Substitutions in a minibinder against an Anaeramoeba lipid transfer protein

The target was the phosphatidylglycerol/phosphatidylinositol transfer protein of Anaeramoeba flamelloides.

Target sequence: MLKLLIVLLLVSTIYCKSWELCSSSEKDILTVKTVSIVPEPIQKGKNVTITFDGTLSEAIKDPANIHLEVYMSGIKIFTKDMDMCTAQNDVPCPISAGEHKLSQSFEVPAFVPTGEFTGKIVATNYDKKEVICIKFDEKIQG

Starting minibinder, 67 residues: GPDDPEEDRRLERILRRDPEAYLALVVFLRAALAEDGISPEADSEQARIYRQLLRVYRRVESGEPAQ

A model of the two together, with the target as the first chain:
């Protein structure tokens, strides 16, 4: 019994997500079932791939934006805006309403400091409606 | 913003707590600007953050009191 409970708790903590939806996400175009971040921990000088599995309530059309903010120790160390429709490993726009598995890759520079990073990703459609907003807490190693 | 004395004081506390980690962040920000082809003097959020951290670092290094 105790060993089975320990295994269940370990499985629970393995699936403890490093991300959560923003408070603004009530009306998001993307209703997320799962988000995966590979690899974890994030590795310097390699790509990190984020995959969203979920449902779009309406089509995503050009111009669409991905806004990224990254913090370490409460200091904003990085901010970037990317075109969602031309980003790496992206599905070409327009992306129809319905069920999708959408991947986005980010290059992690080799000179990034090791440690714990927090941040926010906000994707917005052509009309500035929010597609998704997530907050994350990730570790970078190398 | 970059002219906010409260923000400068917050950064100074972070710097004094771990000077090597703070300097590593300054070095990282400068390298990130170079990778993106952004002048450290540019009117961009990334460049302003870099200059703010560097300014606080140099003030503490010189022994000047916080404003």
């Amino acid at each position: 019994m105790l060993k089975l409970l320990i295994v269940l708790l370990l499985v629970s903590t393995i699936y403890c997500k490093s991300w959560e939806l923003c408070s603004s996400s009530e009306k998001d175009i993307l209703t997320v079932k799962t988000v995966s971040i590979v690899p974890e921990p994030i590795q310097k000088g390699k790509n990190v791939t984020i995959t969203f599995d979920g449902t779009l309530s309406e089509a995503i059309k050009d111009p669409a934006n991905i806004h990224l903010e990254v913090y370490m120790s409460g200091i904003k160390i990085f901010t970037k805006d990317m075109d969602m429709c031309t980003a790496q490993n992206d599905v070409p726009c327009p992306i129809s309403a319905g069920e999708h598995k959408l991947s986005q890759s980010f290059e992690v520079p080799a000179f990034v400091p090791t440690g714990e990073f927090t941040g926010k990703i906000v994707a917005t459609n052509y009309d500035k409606k929010e597609v998704i907003c997530i907050k994350f807490d990730e570790k970078i190693q190398g | 913003g970059p002219d906010d004395p409260e923000e400068d004081r917050r950064l100074e506390r972070i710097l004094r707590r771990d000077p090597e980690a703070y300097l590593a962040l300054v070095v990282f920000l400068r390298a990130a600007l170079a990778e993106d082809g952004i002048s450290p003097e540019a009117d961009s959020e990334q460049a302003r953050i870099y200059r703010q951290l560097l300014r606080v670092y140099r003030r503490v290094e010189s022994g000047e009191p916080a404003q």

All structures and changes in binding described here were predictions, not measurements.

The first mutant carried R17→E in the binder's first helix, where the arginine had no steady contact with the target. Predicted binding was essentially unchanged, and the starting sequence remained the working design. The glutamate found no partner either, which probably explains why reversing the charge mattered so little.

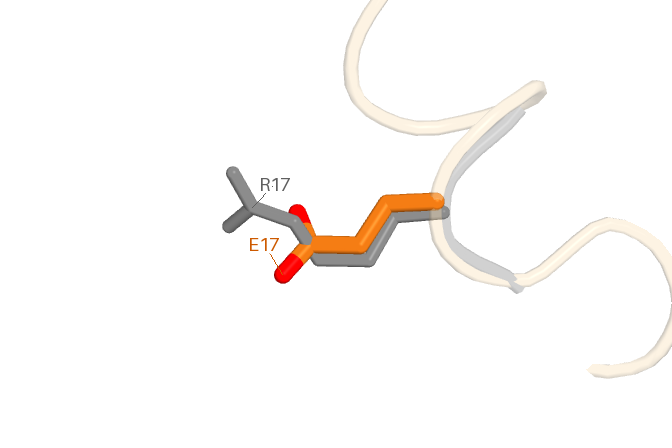
R17→E, with the old side chain gray and the new one orange; target residues, blue in other close-ups, are too distant to appear. Only one of the repeated predictions is pictured each time, with dashes for its possible hydrogen bonds; the text counts only contacts that most of the models share.

A31→L/E45→K altered the binder's second and third helices. A31 had rested against the target's F111, and E45 had formed a salt bridge with the target's K76. The mutant scored below the working design and was dropped. It could not be placed reliably on the target. A lysine facing K76 would trade attraction for repulsion, and leucine might crowd F111, but the two effects could not be separated.

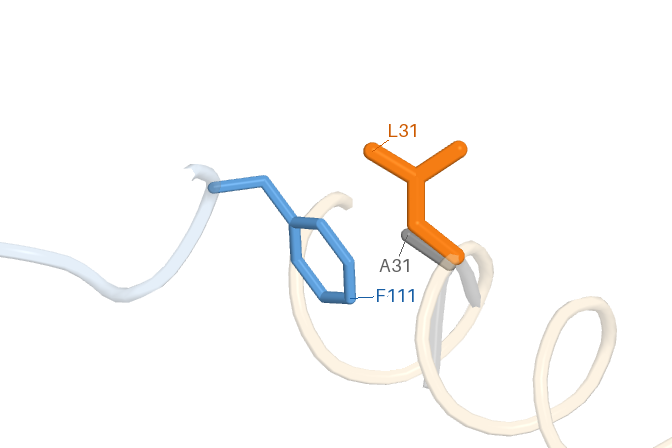
A31→L beside target F111, with the mutant laid onto the earlier pose.

In D3→E/Q52→R, neither original residue had a lasting contact with the target: D3 lay in a binder loop and Q52 in the third helix. Predicted binding was much stronger, and this became the working design. E3 remained free and R52 only grazed the target's I75, but the binder shifted. Its R10 gave up a hydrogen bond to the backbone of target G74 and settled against I75. Binder I14 moved from I75 to the target's M72, binder L25 left M72, and binder A21 reached the target's P113. The gain may have come from this new seating, though the contacts did not reveal how either substitution caused it.

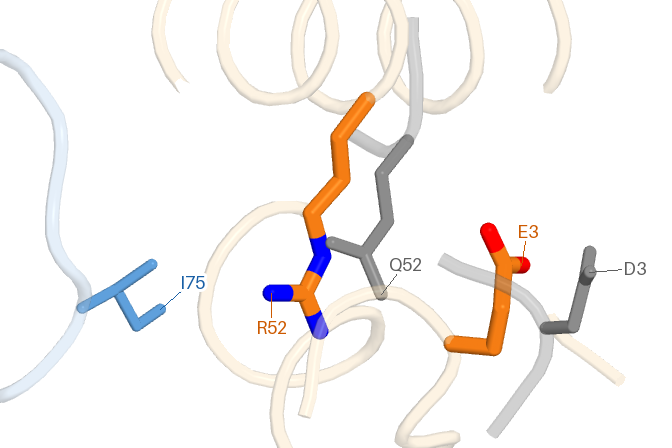
D3→E/Q52→R, shown with target I75.

I49→M replaced a third-helix isoleucine that lay across K76, I77 and F78 on a target strand. The substitution was predicted to destabilize the complex greatly and was not kept. No dependable binding arrangement emerged. Methionine is also hydrophobic, so the loss suggested that shape mattered here, with compact, branched isoleucine fitting the strand better than a longer, more flexible chain.

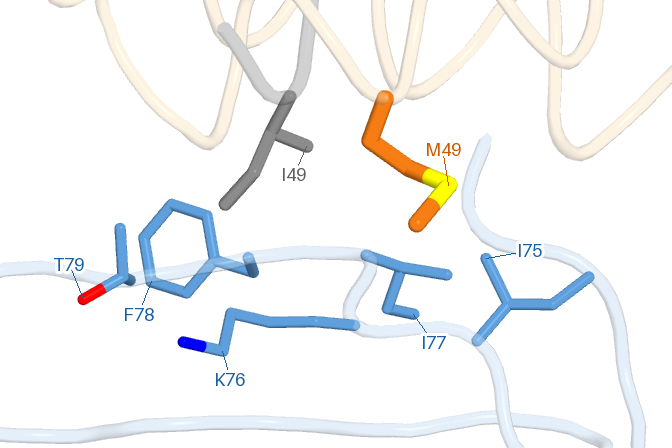
I49→M alongside target residues I75 through T79.

D36→S/L53→M changed a second-helix aspartate that formed a salt bridge with the target's K80, along with a third-helix leucine that brushed the target's I77. This mutant scored far below the working design, and its position on the target was uncertain. Losing the charge pair was a plausible cause, since serine is short and neutral, although the methionine could also have contributed.

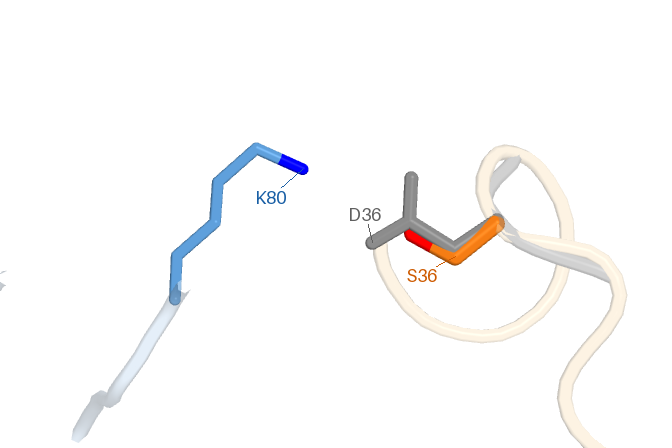
D36→S near target K80, with the mutant laid onto the earlier pose.

A32→Q lengthened a second-helix residue that had only just reached the target's F78. Predicted binding was stronger, and the glutamine was carried forward. It formed a hydrogen bond with the target's K80, while binder L25 gained contact with the target's F111. The longer side chain seemed to span a gap that alanine had left open.

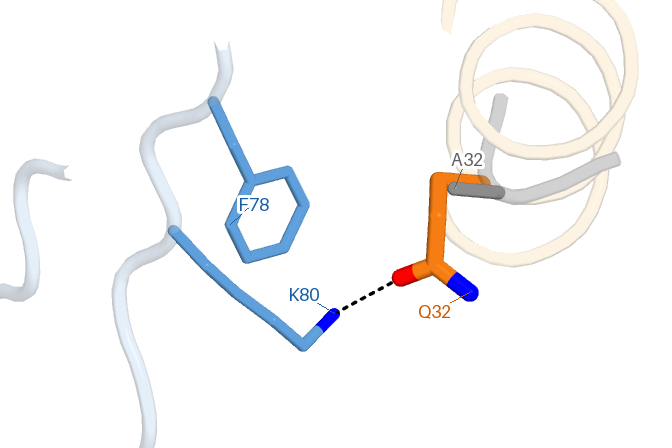
A32→Q with target F78 and K80.

At the same binder position, Q32→V exchanged the amide that bonded to K80 for a small, branched hydrocarbon. The mutant scored about level with the working design, so glutamine stayed. Valine lost the hydrogen bond but sat against the target's F78. Apparently either a polar link to the lysine or closer packing on the ring could serve here, and alanine had been too short to do either well.

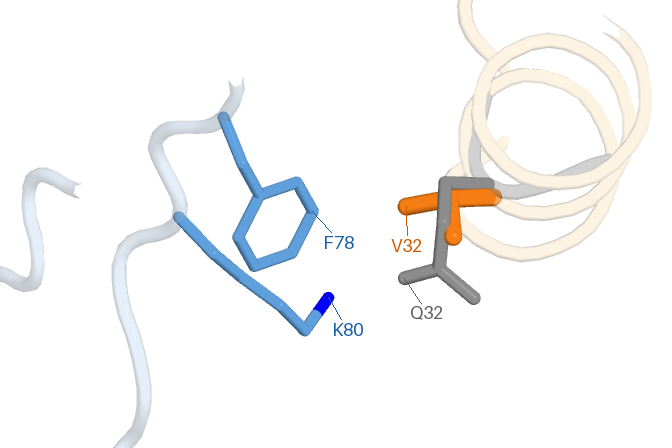
Q32→V with target F78 and K80.

I49→S put a small polar residue where the binder's isoleucine had been lying against the target's K76 and I77. Predicted binding was much weaker. Serine made a hydrogen bond to the backbone of K76, but the binder moved. Its I14, L25 and R52 gained packing with the target's P113, M72 and I75, respectively, while its R10 left I75, L25 left F111, and Q32 lost the bond to K80. The new interactions apparently could not replace isoleucine's nonpolar fit along the strand.

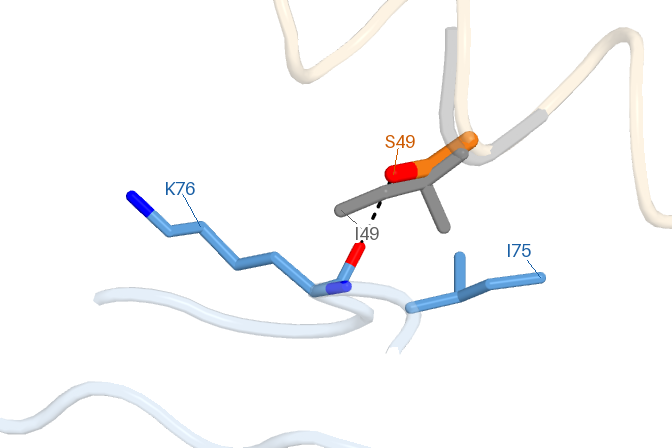
I49→S with target I75 and K76, the old binder laid onto the new pose.

Q32→A/I49→F removed the binder's hydrogen bond to K80 and placed an aromatic ring at the position facing the target's K76 and I77. Together they were predicted to destabilize the complex severely. There was no trustworthy structure to inspect. Returning to alanine undid an earlier gain, but the size of the drop suggested that phenylalanine also fitted poorly, in keeping with the results for methionine and serine.

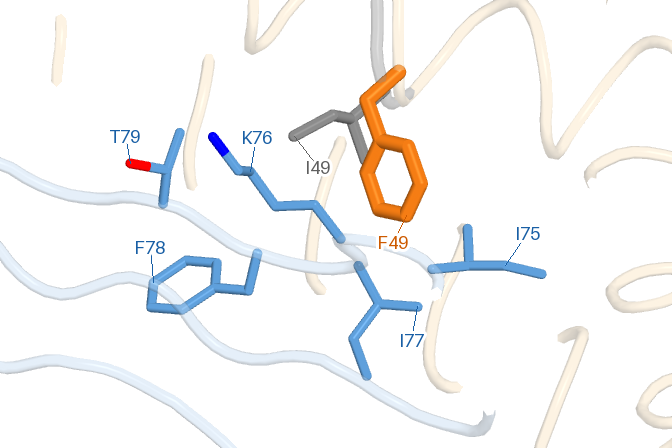
I49→F against target I75 through T79, with the mutant laid onto the earlier pose.

In the binder's first helix, I14→M changed a residue that leaned on the target's M72. Predicted binding hardly moved, and isoleucine was retained. The methionine kept the same partner, suggesting that this hydrophobic contact was less particular about shape than the one at position 49.

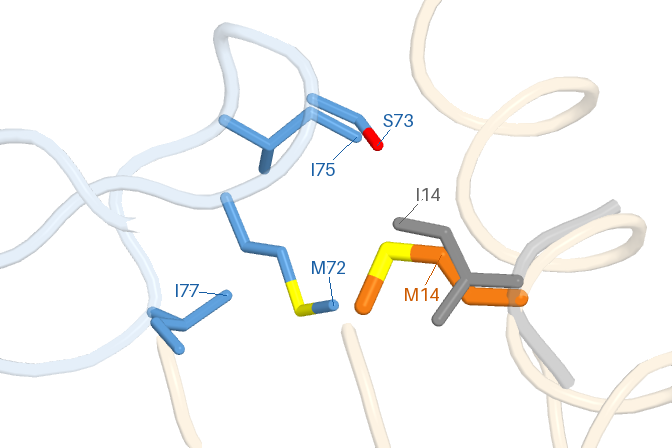
I14→M among target M72, S73, I75 and I77.

P65→D fell in the loop near the binder's C-terminus, where proline made no consistent contact with the target. The substitution was predicted to be roughly neutral and was not adopted. Aspartate made no steady contact either, so it probably had little opportunity to affect the interface.

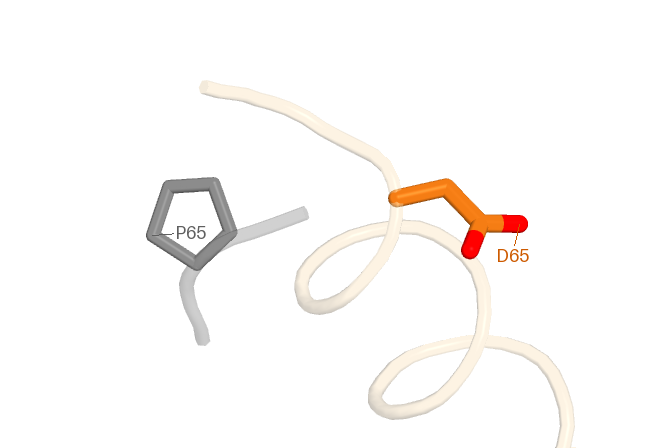
P65→D, with the old binder laid onto the new pose and no target residue near enough to draw.

L25→E/L29→M replaced two leucines on the binder's second helix. L25 had touched the target's I77 and F111, and L29 had touched its F78. The pair scored far below the working design. In a shifted pose, E25 lay against the target's M72 and I77 and hydrogen-bonded to S73, while M29 met I77. Binder R10 and I14 returned to their starting partners, A21 lost the target's P113, and binder Y22 picked up I75. Burying a carboxylate among nonpolar groups is costly and may have driven the rearrangement, though the methionine's share was unknown.

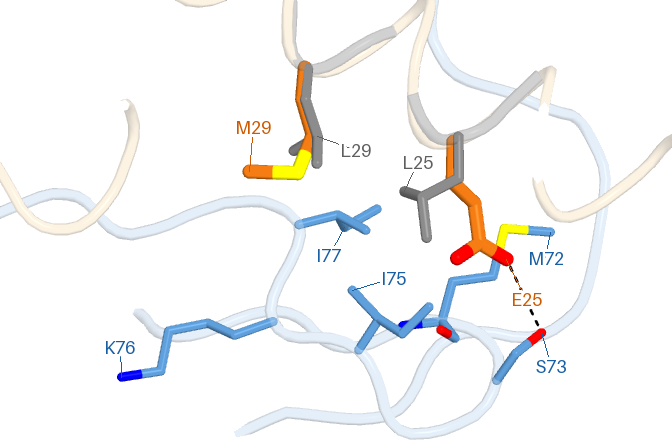
L25→E/L29→M with target M72, S73 and I75 through I77, the old binder laid onto the new pose.

L25→D/L29→D put aspartates in place of those same leucines, opposite the target's I77, F78 and F111. Predicted binding was again much weaker, this time without a clear docking arrangement. Short, charged side chains would probably cover this oily surface poorly, and would have to shed bound water to approach it.

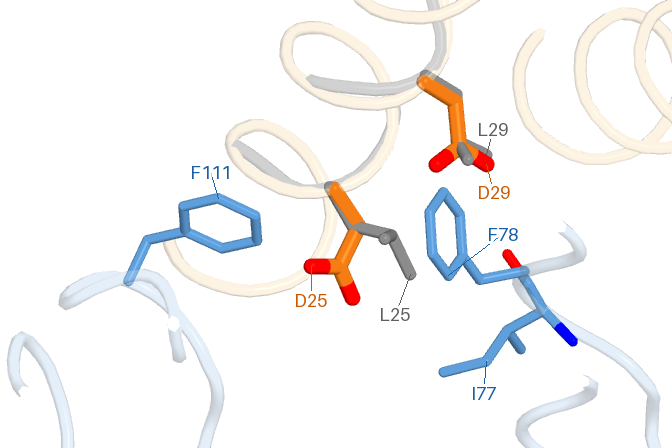
L25→D/L29→D with target I77, F78 and F111, the mutant laid onto the earlier pose.

F28→Y added a hydroxyl to a second-helix ring nestled among the target's F78, P109 and F111. The mutant scored on a par with the working design, which kept its phenylalanine. Tyrosine had the same neighbors, so the ring likely did the work while the hydroxyl was simply tolerated.

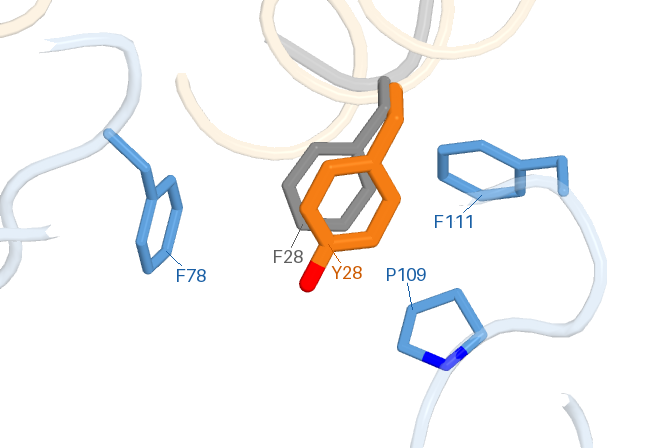
F28→Y among target F78, P109 and F111.

A21→F/A24→K enlarged two alanines on the binder's second helix, which had touched the target's P113 and F111, respectively. The pair was predicted to stabilize the complex, and both substitutions entered the working design. F21 spread across the target's M72, F111, V112 and P113, while K24 maintained the contact with F111. Elsewhere, binder E45 came close to the like-charged E69 of the target. Broader coverage of the hydrophobic patch was a reasonable explanation for the gain, although the phenyl ring and the lysine's hydrocarbon stem were never tested separately.

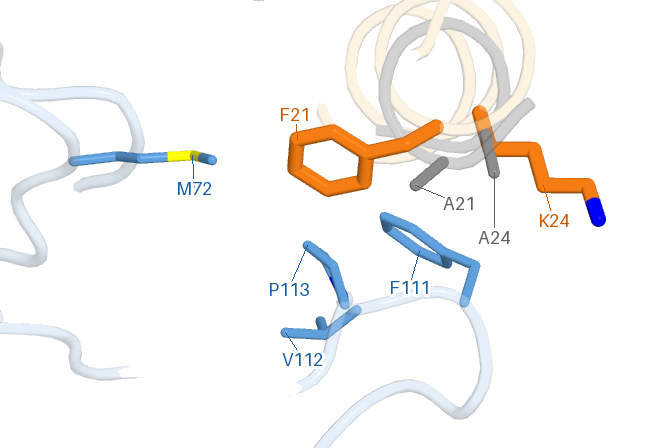
A21→F/A24→K with target M72, F111, V112 and P113.

D18→E/L29→I changed a binder loop residue that skimmed the target's P113 and the leucine that rested on the target's F78. Predicted binding was weaker, and neither substitution was kept. E18 had no steady partner, and I29 made only glancing contact with I77 and F78. Isoleucine branches closer to the backbone than leucine and may have reached the ring less well, though the loop change could also have mattered.

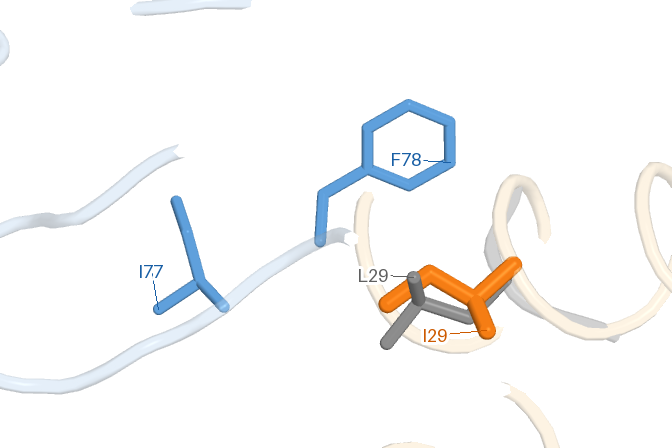
L29→I beside target I77 and F78.

R10→E/L25→E introduced glutamates where binder R10 had lain against the target's I75, and binder L25 against I77 and F111. This mutant scored below the working design. E10 still touched I75 and also reached the target's S73, but E25 made only faint contact with I77, F78 and F111. Every mutant with an acid at position 25 had lost ground, suggesting a preference for a nonpolar residue, although each had carried another substitution too.

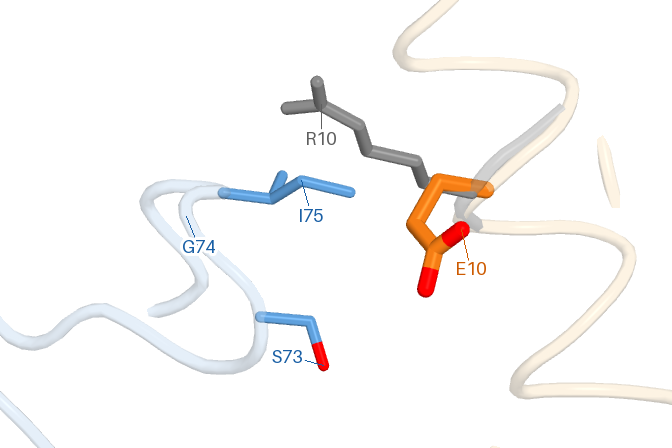
R10→E with target S73, G74 and I75.

I14→M/E45→D revisited the binder's contact with M72 and shortened a third-helix glutamate. E45 had lain against the target's K76 and T79, forming a salt bridge with K76 while sitting near E69. Predicted binding was about the same, and the working design stood. M14 still met M72 and D45 kept the salt bridge, though the glutamate's packing was gone and binder E7 lost contact with the target's I75. Moving the acid away from E69 may have offset those losses.

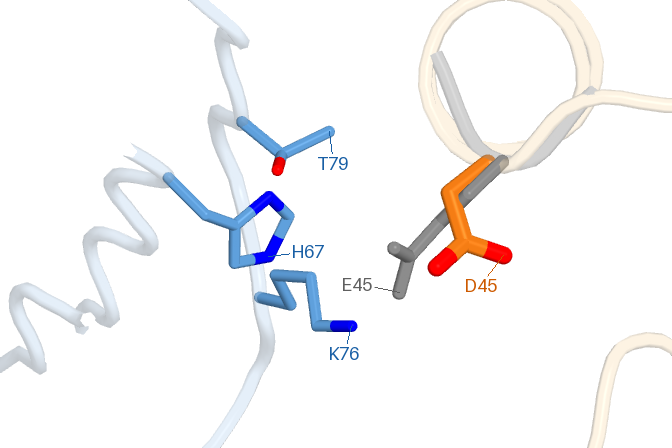
E45→D with target H67, K76 and T79.

The best design overall carried D3→E/A21→F/A24→K/A32→Q/Q52→R. It scored far above the starting design, and its interface was predicted with confidence.

Final sequence: GPEDPEEDRRLERILRRDPEFYLKLVVFLRAQLAEDGISPEADSEQARIYRRLLRVYRRVESGEPAQ

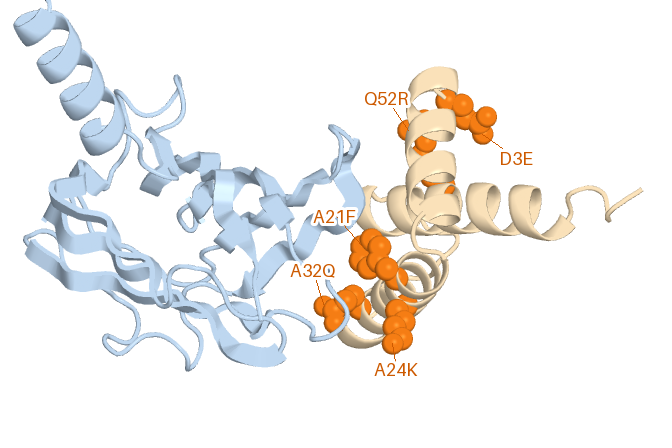
The final complex, with the target pale blue, the binder pale orange and side chains that differ from the start shown as orange spheres.

Taken together, the predictions favored a binder that covered the target's hydrophobic M72, I75, I77 and F78 and the loop around F111. The second helix supplied much of that cover, with leucines at 25 and 29, phenylalanine or tyrosine at 28, and the pairing of F21 with K24. On the first helix, E7, R10 and L11 gathered around the target's I75, and either isoleucine or methionine served at 14. Position 49 on the third helix appeared especially selective, favoring isoleucine over each replacement tried. The E3/R52 pair was also favored, despite little direct contact.

Around this core, the predictions favored polar partners for the target's lysines: an acid of either length at binder position 45 for K76, and D36 with Q32 for K80, although valine at 32 did about as well by leaning on F78. Binder Q46 added a hydrogen bond to the target's D81 but was never varied. The clearest change to avoid was replacing I49. On the less direct evidence of paired substitutions, the predictions also argued against acids at 25 or 29 and against giving up the salt bridges to K76 and K80.